Scientist: The target is competence protein ComGG from Bacillus subtilis: QYISRCMFEKETKELYIGENLLQNGVLLSIRHVLEERKGQEGTQQFLYGRVSYYIHDTSIKEQKEINLRVSTDSGTERTAQIVFDQKQKKLLRWTE

The starting antibody Fv, numbered sequentially along each chain, is: VH: QVQLQESGPGLVKPSQTLSLTCSFSGFSLDDDSYELGWIRQPSGKGLEWLAYIDYGDKKYYNPSLKSRLTISKDTSKNQVSLKITSVTAADTAVYFCARSEPFKIDYWGQGTLVTVSS VL: DIQMTQSTSSLSASVGDRVTITCRASQRINNWLAWYQQKPGKAVKLLIYYASTLGSGVPSRFSGSGSGTDYTLTISSLQQEDFATYFCQQTSTFPRTFGQGTKLEIK

Predicted complex (target, then binder):
């Protein structure tokens, strides 16, 4: 029972860390697009993990497709994809 | 110019500990974009990540081998080391040191052959 | 773990040929994929990362494509120095697993 409760608490913490990293990664990648920074890729270390992203052009000039990967310090990894319209400054799609 | 050089024992007897060292130059492992680690390839077989260590001394081990692996770094000597305990013939392989970043492995050493034999 | 499958273990080809090598992931990896070239006695070389981006110094005859689970490496006009073994690697999740390799041999 104690071991099961400890595993549940650790799993819940990992979910929160992963969600936080992903949200920060989405914001970071959108900033990259809006600031018109050079390059299509980026990586940032955060307190409990790392975020990496790659920015694609799409068939619609103002819309960028961004693939993100987050890695927690304990080794949990998640991916997500967003579509961002830089002219409207609007997030159009978020899938995991 | 980035260089990676593996050093290993060549021959190891079963049940002993295999120790490998990678000496590197041309970059700093203190850069937060780089990781250094070990990949092996048994003869005629595929490649397998074993472990890597990042600039913050975070260590990552292949789960199938984790109980037998220890990775460490010595930044004063520009070296990363791997130990594999309780070796068997299945550990016979070419061992590569590799530098990676989130998207790719951009530099590999030439590899060092380790044979586990009685 | 994500399994990477290179269904062809060896190919024979002549200098000047167009060669295509395939790689399939057991789940979607969203272009988190790299290609490497291995020759005996030589350091492994990065060719392509993120499915289609050329590594530094890689000749333009190499290209990568694909999406989802299915990816390809293409050599548009095979050169003598291109006879080697080629591996794909998924870079989506740890452990970042490799395909079993495709050996490209002289015909």
């Amino acid at each position: 029972q104690y071991i099961s409760r400890c595993m549940f608490e650790k799993e819940t913490k990992e979910l929160y860390i992963g969600e936080n990293l992903l949200q920060n990664g989405v914001l970071l990648s959108i900033r990259h697009v809006l600031e018109e920074r050079k390059g299509q890729e980026g990586t940032q270390q955060f307190l409990y993990g790392r975020v990496s992203y790659y920015i694609h052009d799409t068939s619609i000039k103002e819309q960028k497709e961004i693939n993100l990967r987050v890695s927690t310090d304990s080794g949990t990894e998640r991916t997500a994809q967003i579509v961002f319209d830089q002219k409207q400054k609007k997030l159009l799609r978020w899938t995991e | 110019q980035v260089q990676l050089q593996e050093s290993g024992p060549g021959l190891v007897k079963p049940s002993q500990t295999l120790s490998l060292t990678c000496s590197f130059s041309g970059f700093s492992l203190d850069d937060d974009s780089y990781e250094l680690g070990w990949i092996r390839q048994p003869s005629g077989k595929g490649l397998e990540w074993l472990a890597y260590i990042d600039y913050g001394d975070k260590k990552y081990y292949n789960p199938s081998l984790k109980s037998r692996l220890t990775i460490s770094k010595d930044t004063s000597k520009n070296q990363v080391s791997l130990k594999i305990t309780s070796v068997t013939a299945a550990d016979t392989a070419v061992y590569f040191c590799a530098r990676s970043e989130p998207f790719k492995i951009d530099y590999w050493g030439q590899g060092t052959l380790v044979t586990v034999s009685s | 773990d994500i399994q990477m499958t290179q269904s062809t273990s060896s190919l024979s080809a002549s200098v000047g040929d167009r060669v295509t090598i395939t790689c399939r992931a057991s789940q979607r990896i969203n272009n988190w994929l790299a290609w490497y070239q291995q020759k005996p006695g030589k350091a492994v070389k990065l060719l392509i990362y993120y499915a289609s981006t050329l590594g530094s110094g890689v000749p333009s005859r190499f290209s990568g494509s694909g999406s989802g689970t299915d990816y390809t490496l293409t050599i548009s006009s095979l050169q003598q120095e291109d006879f080697a073994t080629y591996f794909c690697q998924q870079t989506s999740t740890f452990p970042r697993t490799f395909g079993q390799g495709t050996k490209l041999e002289i015909k």

Colleague: Every structure and outcome here is a model's prediction, not an experimental result.

Scientist: Is VL T91S favourable or unfavourable for binding?

Colleague: Favourable, by prediction, so it enters the template. This CDR-L3 position keeps its backbone hydrogen bond to target R69, and VL N30 gains packing against target N67. Dropping a methyl group may let the loops settle more closely.

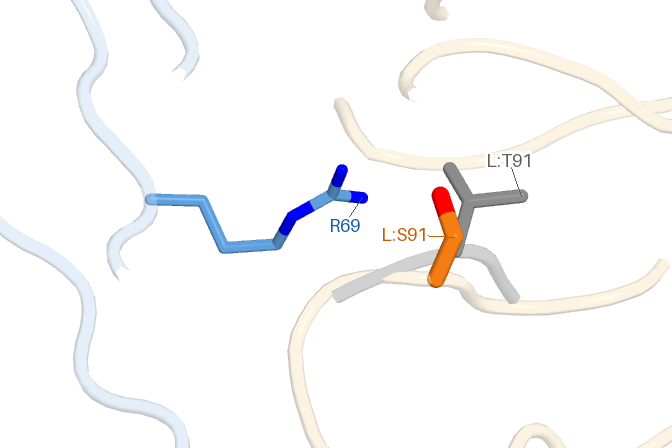
VL T91S beside target R69, with the old side chain gray, the new one orange and the target blue. These views use one predicted model apiece and draw its polar contacts as dashes; the text counts only contacts that most of the models share.

Scientist: Is VH F103Y + VL W32F + VL S92A likely to hurt the interaction?

Colleague: Yes, it is predicted to hurt badly. In the template, VH F103 in CDR-H3 rests on target E41, Y53 and Y54, while VL W32 in CDR-L1 covers target S52, N67, L68 and R69. VL S92 only grazes the surface. The mutant cannot be placed reliably, and no single mutation can be blamed.

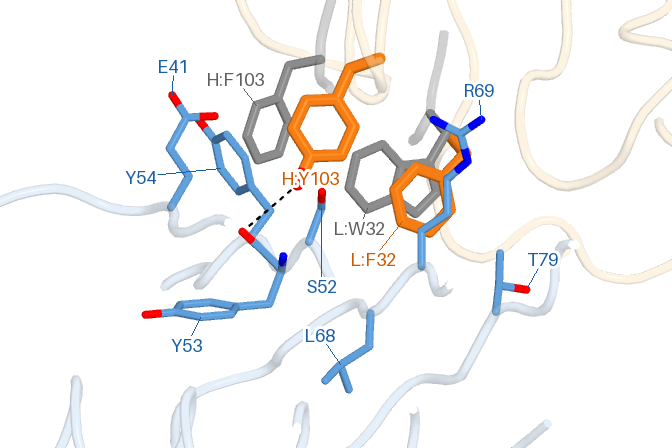
VL W32F and VH F103Y near target E41, Y54 and R69.

Scientist: Does VH P102S + VH F103G + VL W32F help or hurt?

Colleague: It hurts predicted binding greatly. VH P102 normally lies against target T43 and R50, its backbone bonding to R69. No dependable pose emerges. Losing proline and gaining glycine may loosen CDR-H3 just as its aromatic contact disappears.

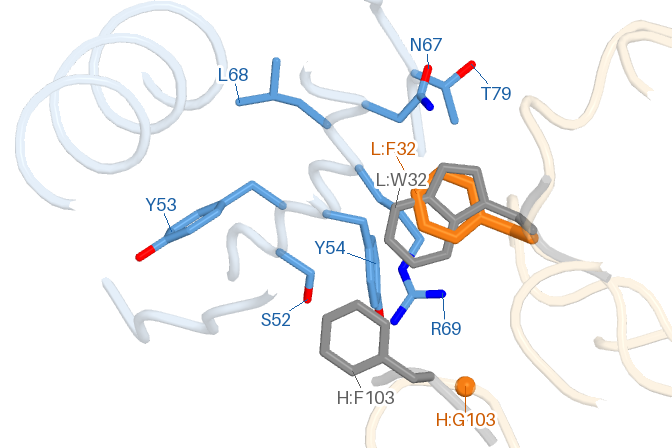
VL W32F and VH F103G near target Y53, Y54 and R69.

Scientist: How does VL F94Y fare, favourably or unfavourably?

Colleague: Very unfavourably, in the prediction. VL F94 in CDR-L3 touches target E77 and hydrogen-bonds to it through the backbone. With tyrosine the pose becomes uncertain, and the contacts do not explain why one hydroxyl costs so much.

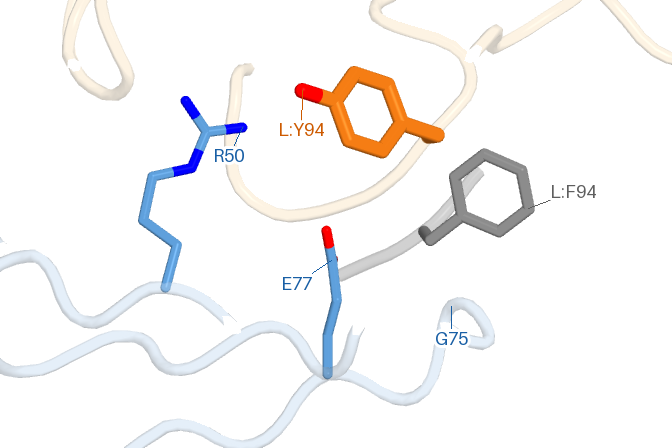
VL F94Y with target R50, G75 and E77.

Scientist: Would VH S28L + VH D32I + VL R96E harm the interaction?

Colleague: Yes, the expected harm is large. Neither CDR-H1 residue holds a steady contact in the template, but VL R96 forms a salt bridge with target E77, despite the nearby positive R69. Reversing its charge could repel E77, though the mutant has no trustworthy pose and that mutation is not isolated.

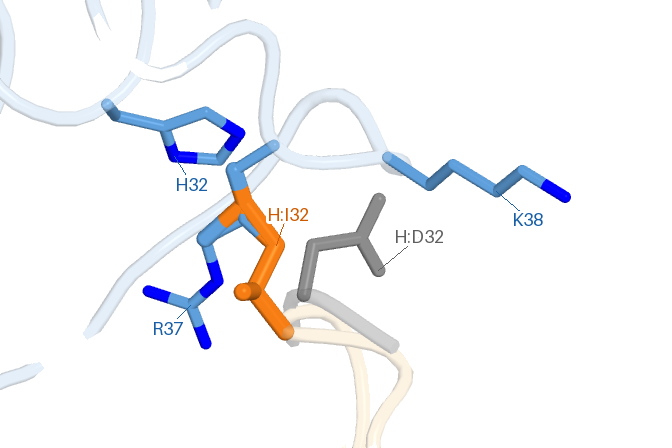
VH D32I near target H32, R37 and K38, with the old binder overlaid on the new pose.

Scientist: Does VH E35L help or hurt?

Colleague: It hurts the modelled binding severely. VH E35 in CDR-H1 makes a salt bridge with target R50, and the mutant finds no convincing placement. A hydrophobic leucine probably suits this charged neighbourhood poorly.

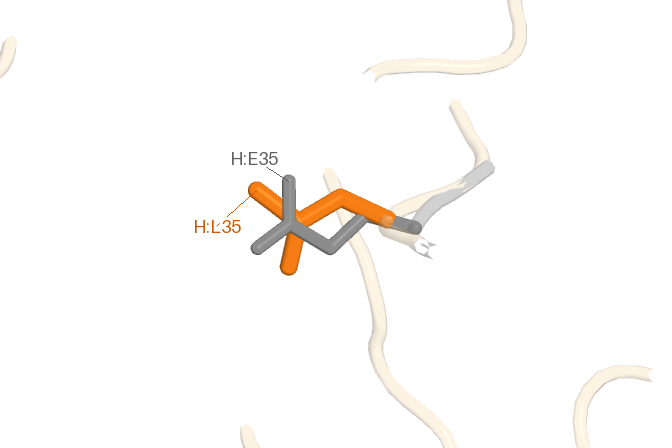
VH E35L, with the old binder overlaid on the new pose.

Scientist: Is VH Y55Q + VH P102Q + VL W32Y favourable or unfavourable?

Colleague: Strongly unfavourable, as computed. VH Y55 in CDR-H2 leans on target Q45, VH P102 on T43 and R50, and VL W32 on the strand around L68. Altering all three may disturb too much packing, but the new arrangement is too uncertain to tell.

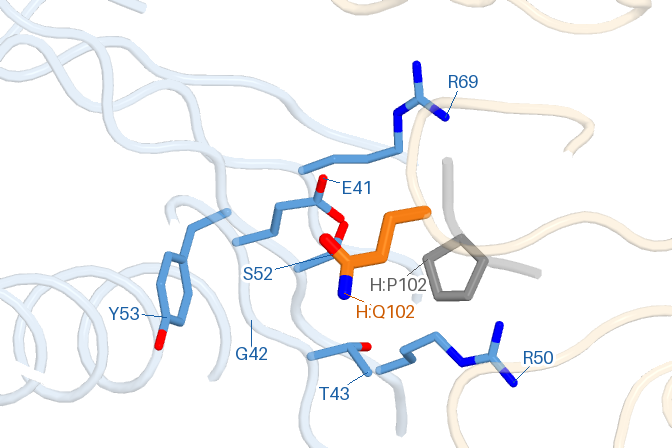
VH P102Q among target T43, R50 and R69.

Scientist: Is VL T53Y likely to weaken the interaction?

Colleague: Yes, it is predicted to weaken it. This CDR-L2 threonine hydrogen-bonds to target Y54, whereas tyrosine lies against H56 and bonds to E65 and Q81. The pose shifts, perhaps to fit the ring. CDR-H1 gains contacts with target T43, but the salt bridges from VH E35 and K58 to target R50 and D73 are lost.

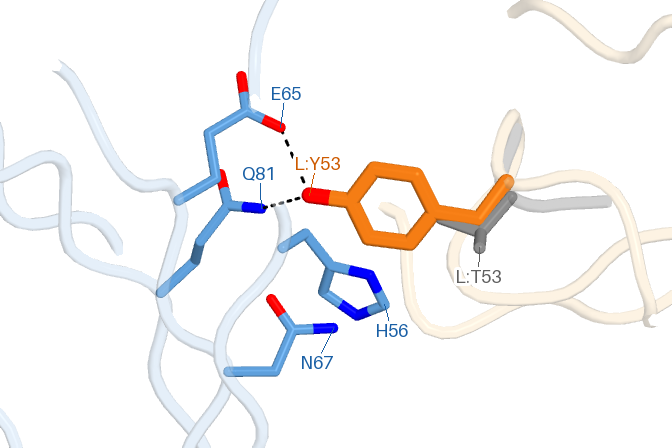
VL T53Y near target H56, E65 and Q81, with the old binder overlaid on the new pose.

Scientist: Does VH K58H + VL W32L + VL T53H help or hurt?

Colleague: It hurts a great deal, according to the prediction. VH H58 trades the salt bridge with target D73 for hydrogen bonds to T72 and D73. VL H53 leaves target Y54 for H56, and VL L32 retains only target N67. The pose moves and CDR-H3 loses some packing. The missing aromatic surface at VL 32 is one plausible cause.

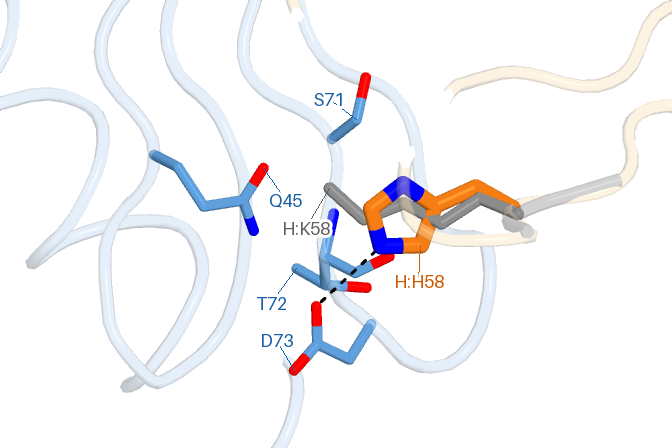
VH K58H near target T72 and D73, with the old binder overlaid on the new pose.

Scientist: Is VH F103R favourable or unfavourable for binding?

Colleague: Highly unfavourable, by prediction. A flexible, charged chain replaces the ring lying on target E41, Y53 and Y54, and no reliable pose remains. Even with E41 nearby, this patch seems to want aromatic packing more than a countercharge.

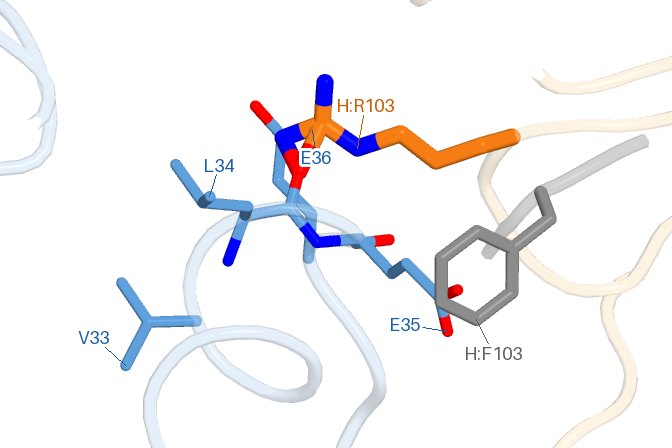
VH F103R near target V33, L34, E35 and E36, with the old binder overlaid on the new pose.

Scientist: Would VH P102S + VH F103H + VL W32F hurt the interaction?

Colleague: Yes, predicted binding is far worse. The template's packing around target T43, Y54 and R69 gives way to an unresolved pose. Histidine may be too small and polar to replace phenylalanine, although this round alone cannot separate the mutations.

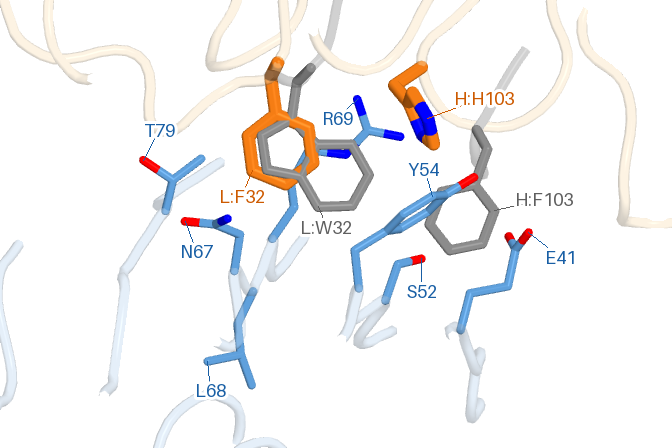
VL W32F and VH F103H near target E41, Y54 and R69.

Scientist: Does VH P102S + VL W32F + VL T93R help or hurt?

Colleague: It helps in the prediction, and all three join the template. VH S102 swaps proline's packing for a hydrogen bond to target T43, keeping the backbone bond to R69. VL F32 still covers target N67, L68 and R69, exchanging S52 for T79. VL R93, like the threonine, merely brushes target E77.

None earns the credit alone. However, two much poorer rounds also contained VH P102S + VL W32F, which suggests their trouble lay in replacing VH F103.

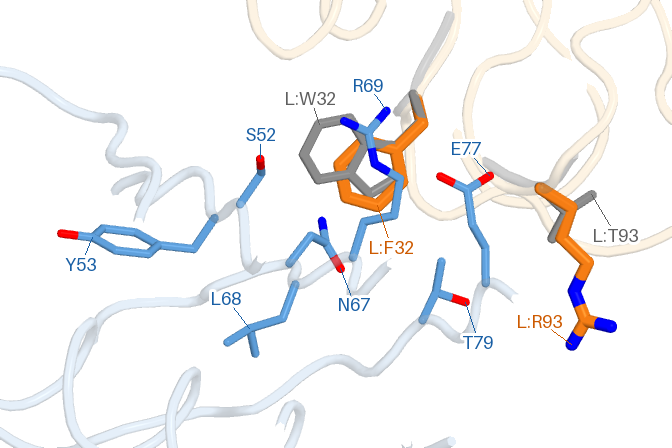
VL W32F and VL T93R near target R69, E77 and T79.

Scientist: On this template, is VL F94Y favourable or unfavourable?

Colleague: Neither; it is predicted to be about neutral, so the template keeps phenylalanine. Tyrosine preserves the packing and backbone bond with target E77, although VH E35 loses its bridge to target R50 and VL Y50 lets go of target H56. The earlier penalty apparently depends on the surrounding sequence.

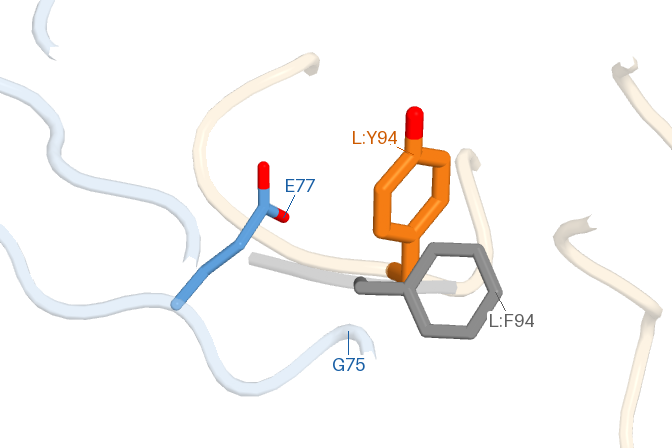
VL F94Y beside target G75 and E77.

Scientist: Is VL Y49R likely to hurt the interaction?

Colleague: Yes, the computed loss is large. This framework position turns a hydrogen bond with target E41 into a salt bridge. Meanwhile, VH S102 switches from target T43 to E41, and VL N30 loses its backbone bond to target N67. Those rearrangements, or the lost ring, may outweigh both the charge pair and new VH contacts with target Q45.

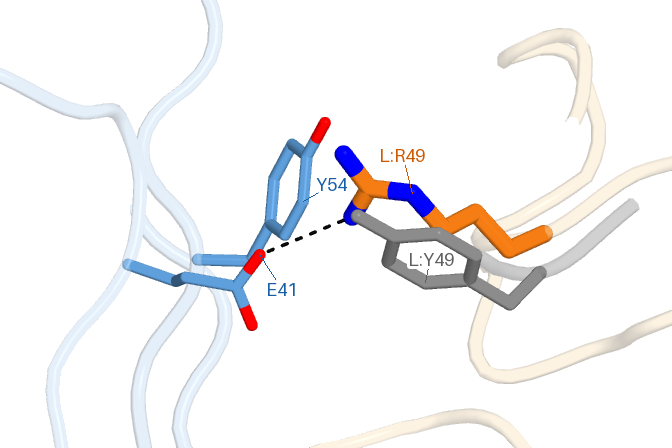
VL Y49R with target E41 and Y54.

Scientist: Does VL Y50V help or hurt?

Colleague: It helps predicted binding and is carried forward. In CDR-L2, valine gives up tyrosine's hydrogen bonds to target H56 and N67 but still sits against Y54 and H56. VL R28 now reaches target T95, VL N31 bonds to target E65, and VL Y49 trades its bond with target E41 for packing on Y54. Although some other contacts go, the smaller side chain may let its neighbours fit better.

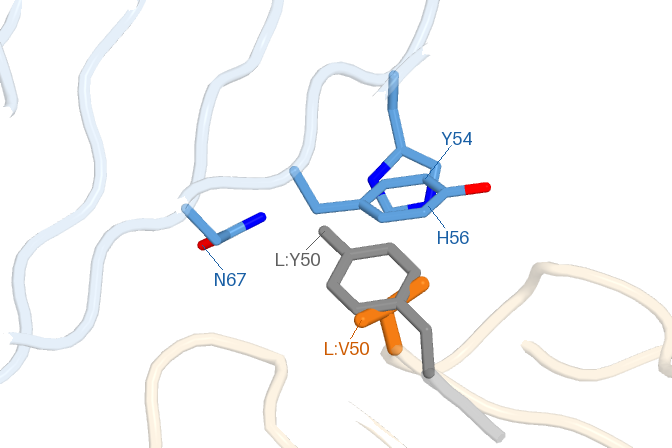
VL Y50V with target Y54, H56 and N67.

Scientist: Is VH E35A + VH G56R + VH F103P favourable or unfavourable?

Colleague: Very unfavourable, as modelled. VH A35 loses the bridge to target R50, and VH P103 touches only Y54 of the target patch that phenylalanine covers. VH R56 adds a salt bridge to target D73 where glycine has no steady contact, but that seems too little to compensate.

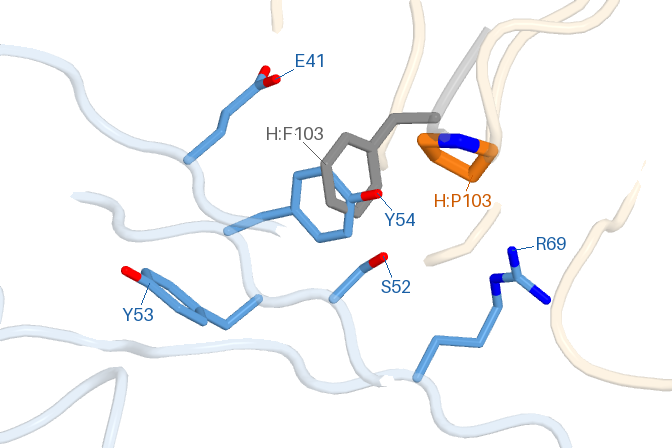
VH F103P near target E41, S52, Y53 and Y54.

Scientist: Which design is best overall?

Colleague: The one carrying VH P102S + VL W32F + VL Y50V + VL T91S + VL T93R, predicted to bind far better than the start: VH: QVQLQESGPGLVKPSQTLSLTCSFSGFSLDDDSYELGWIRQPSGKGLEWLAYIDYGDKKYYNPSLKSRLTISKDTSKNQVSLKITSVTAADTAVYFCARSESFKIDYWGQGTLVTVSS VL: DIQMTQSTSSLSASVGDRVTITCRASQRINNFLAWYQQKPGKAVKLLIYVASTLGSGVPSRFSGSGSGTDYTLTISSLQQEDFATYFCQQSSRFPRTFGQGTKLEIK

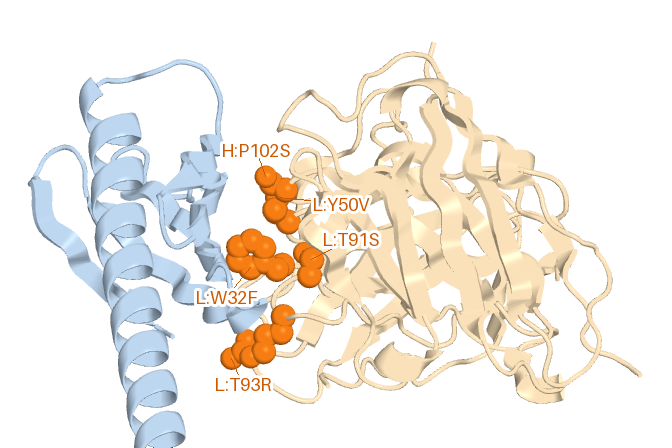
The final complex, with the target pale blue, the binder pale orange and the mutated side chains as orange spheres.

Scientist: What does this target want from a binder?

Colleague: The predictions favour aromatic packing on its strands: phenylalanine at VH 103 against target E41, S52, Y53 and Y54, and a ring at VL 32 over target N67 to R69. Around these they favour compact side chains, with serine at VH 102 and VL 91 bonding to target T43 and R69, and VL V50 and T53 meeting target Y54 and H56. They also favour keeping acidic VH E35 opposite target R50 and basic VL R96 opposite target E77, though the latter is never changed alone.

They argue against replacing VH F103 or E35, putting tyrosine at VL 53, or putting arginine at VL 49. A new hydrogen bond or salt bridge appears to count for little when the surrounding fit suffers.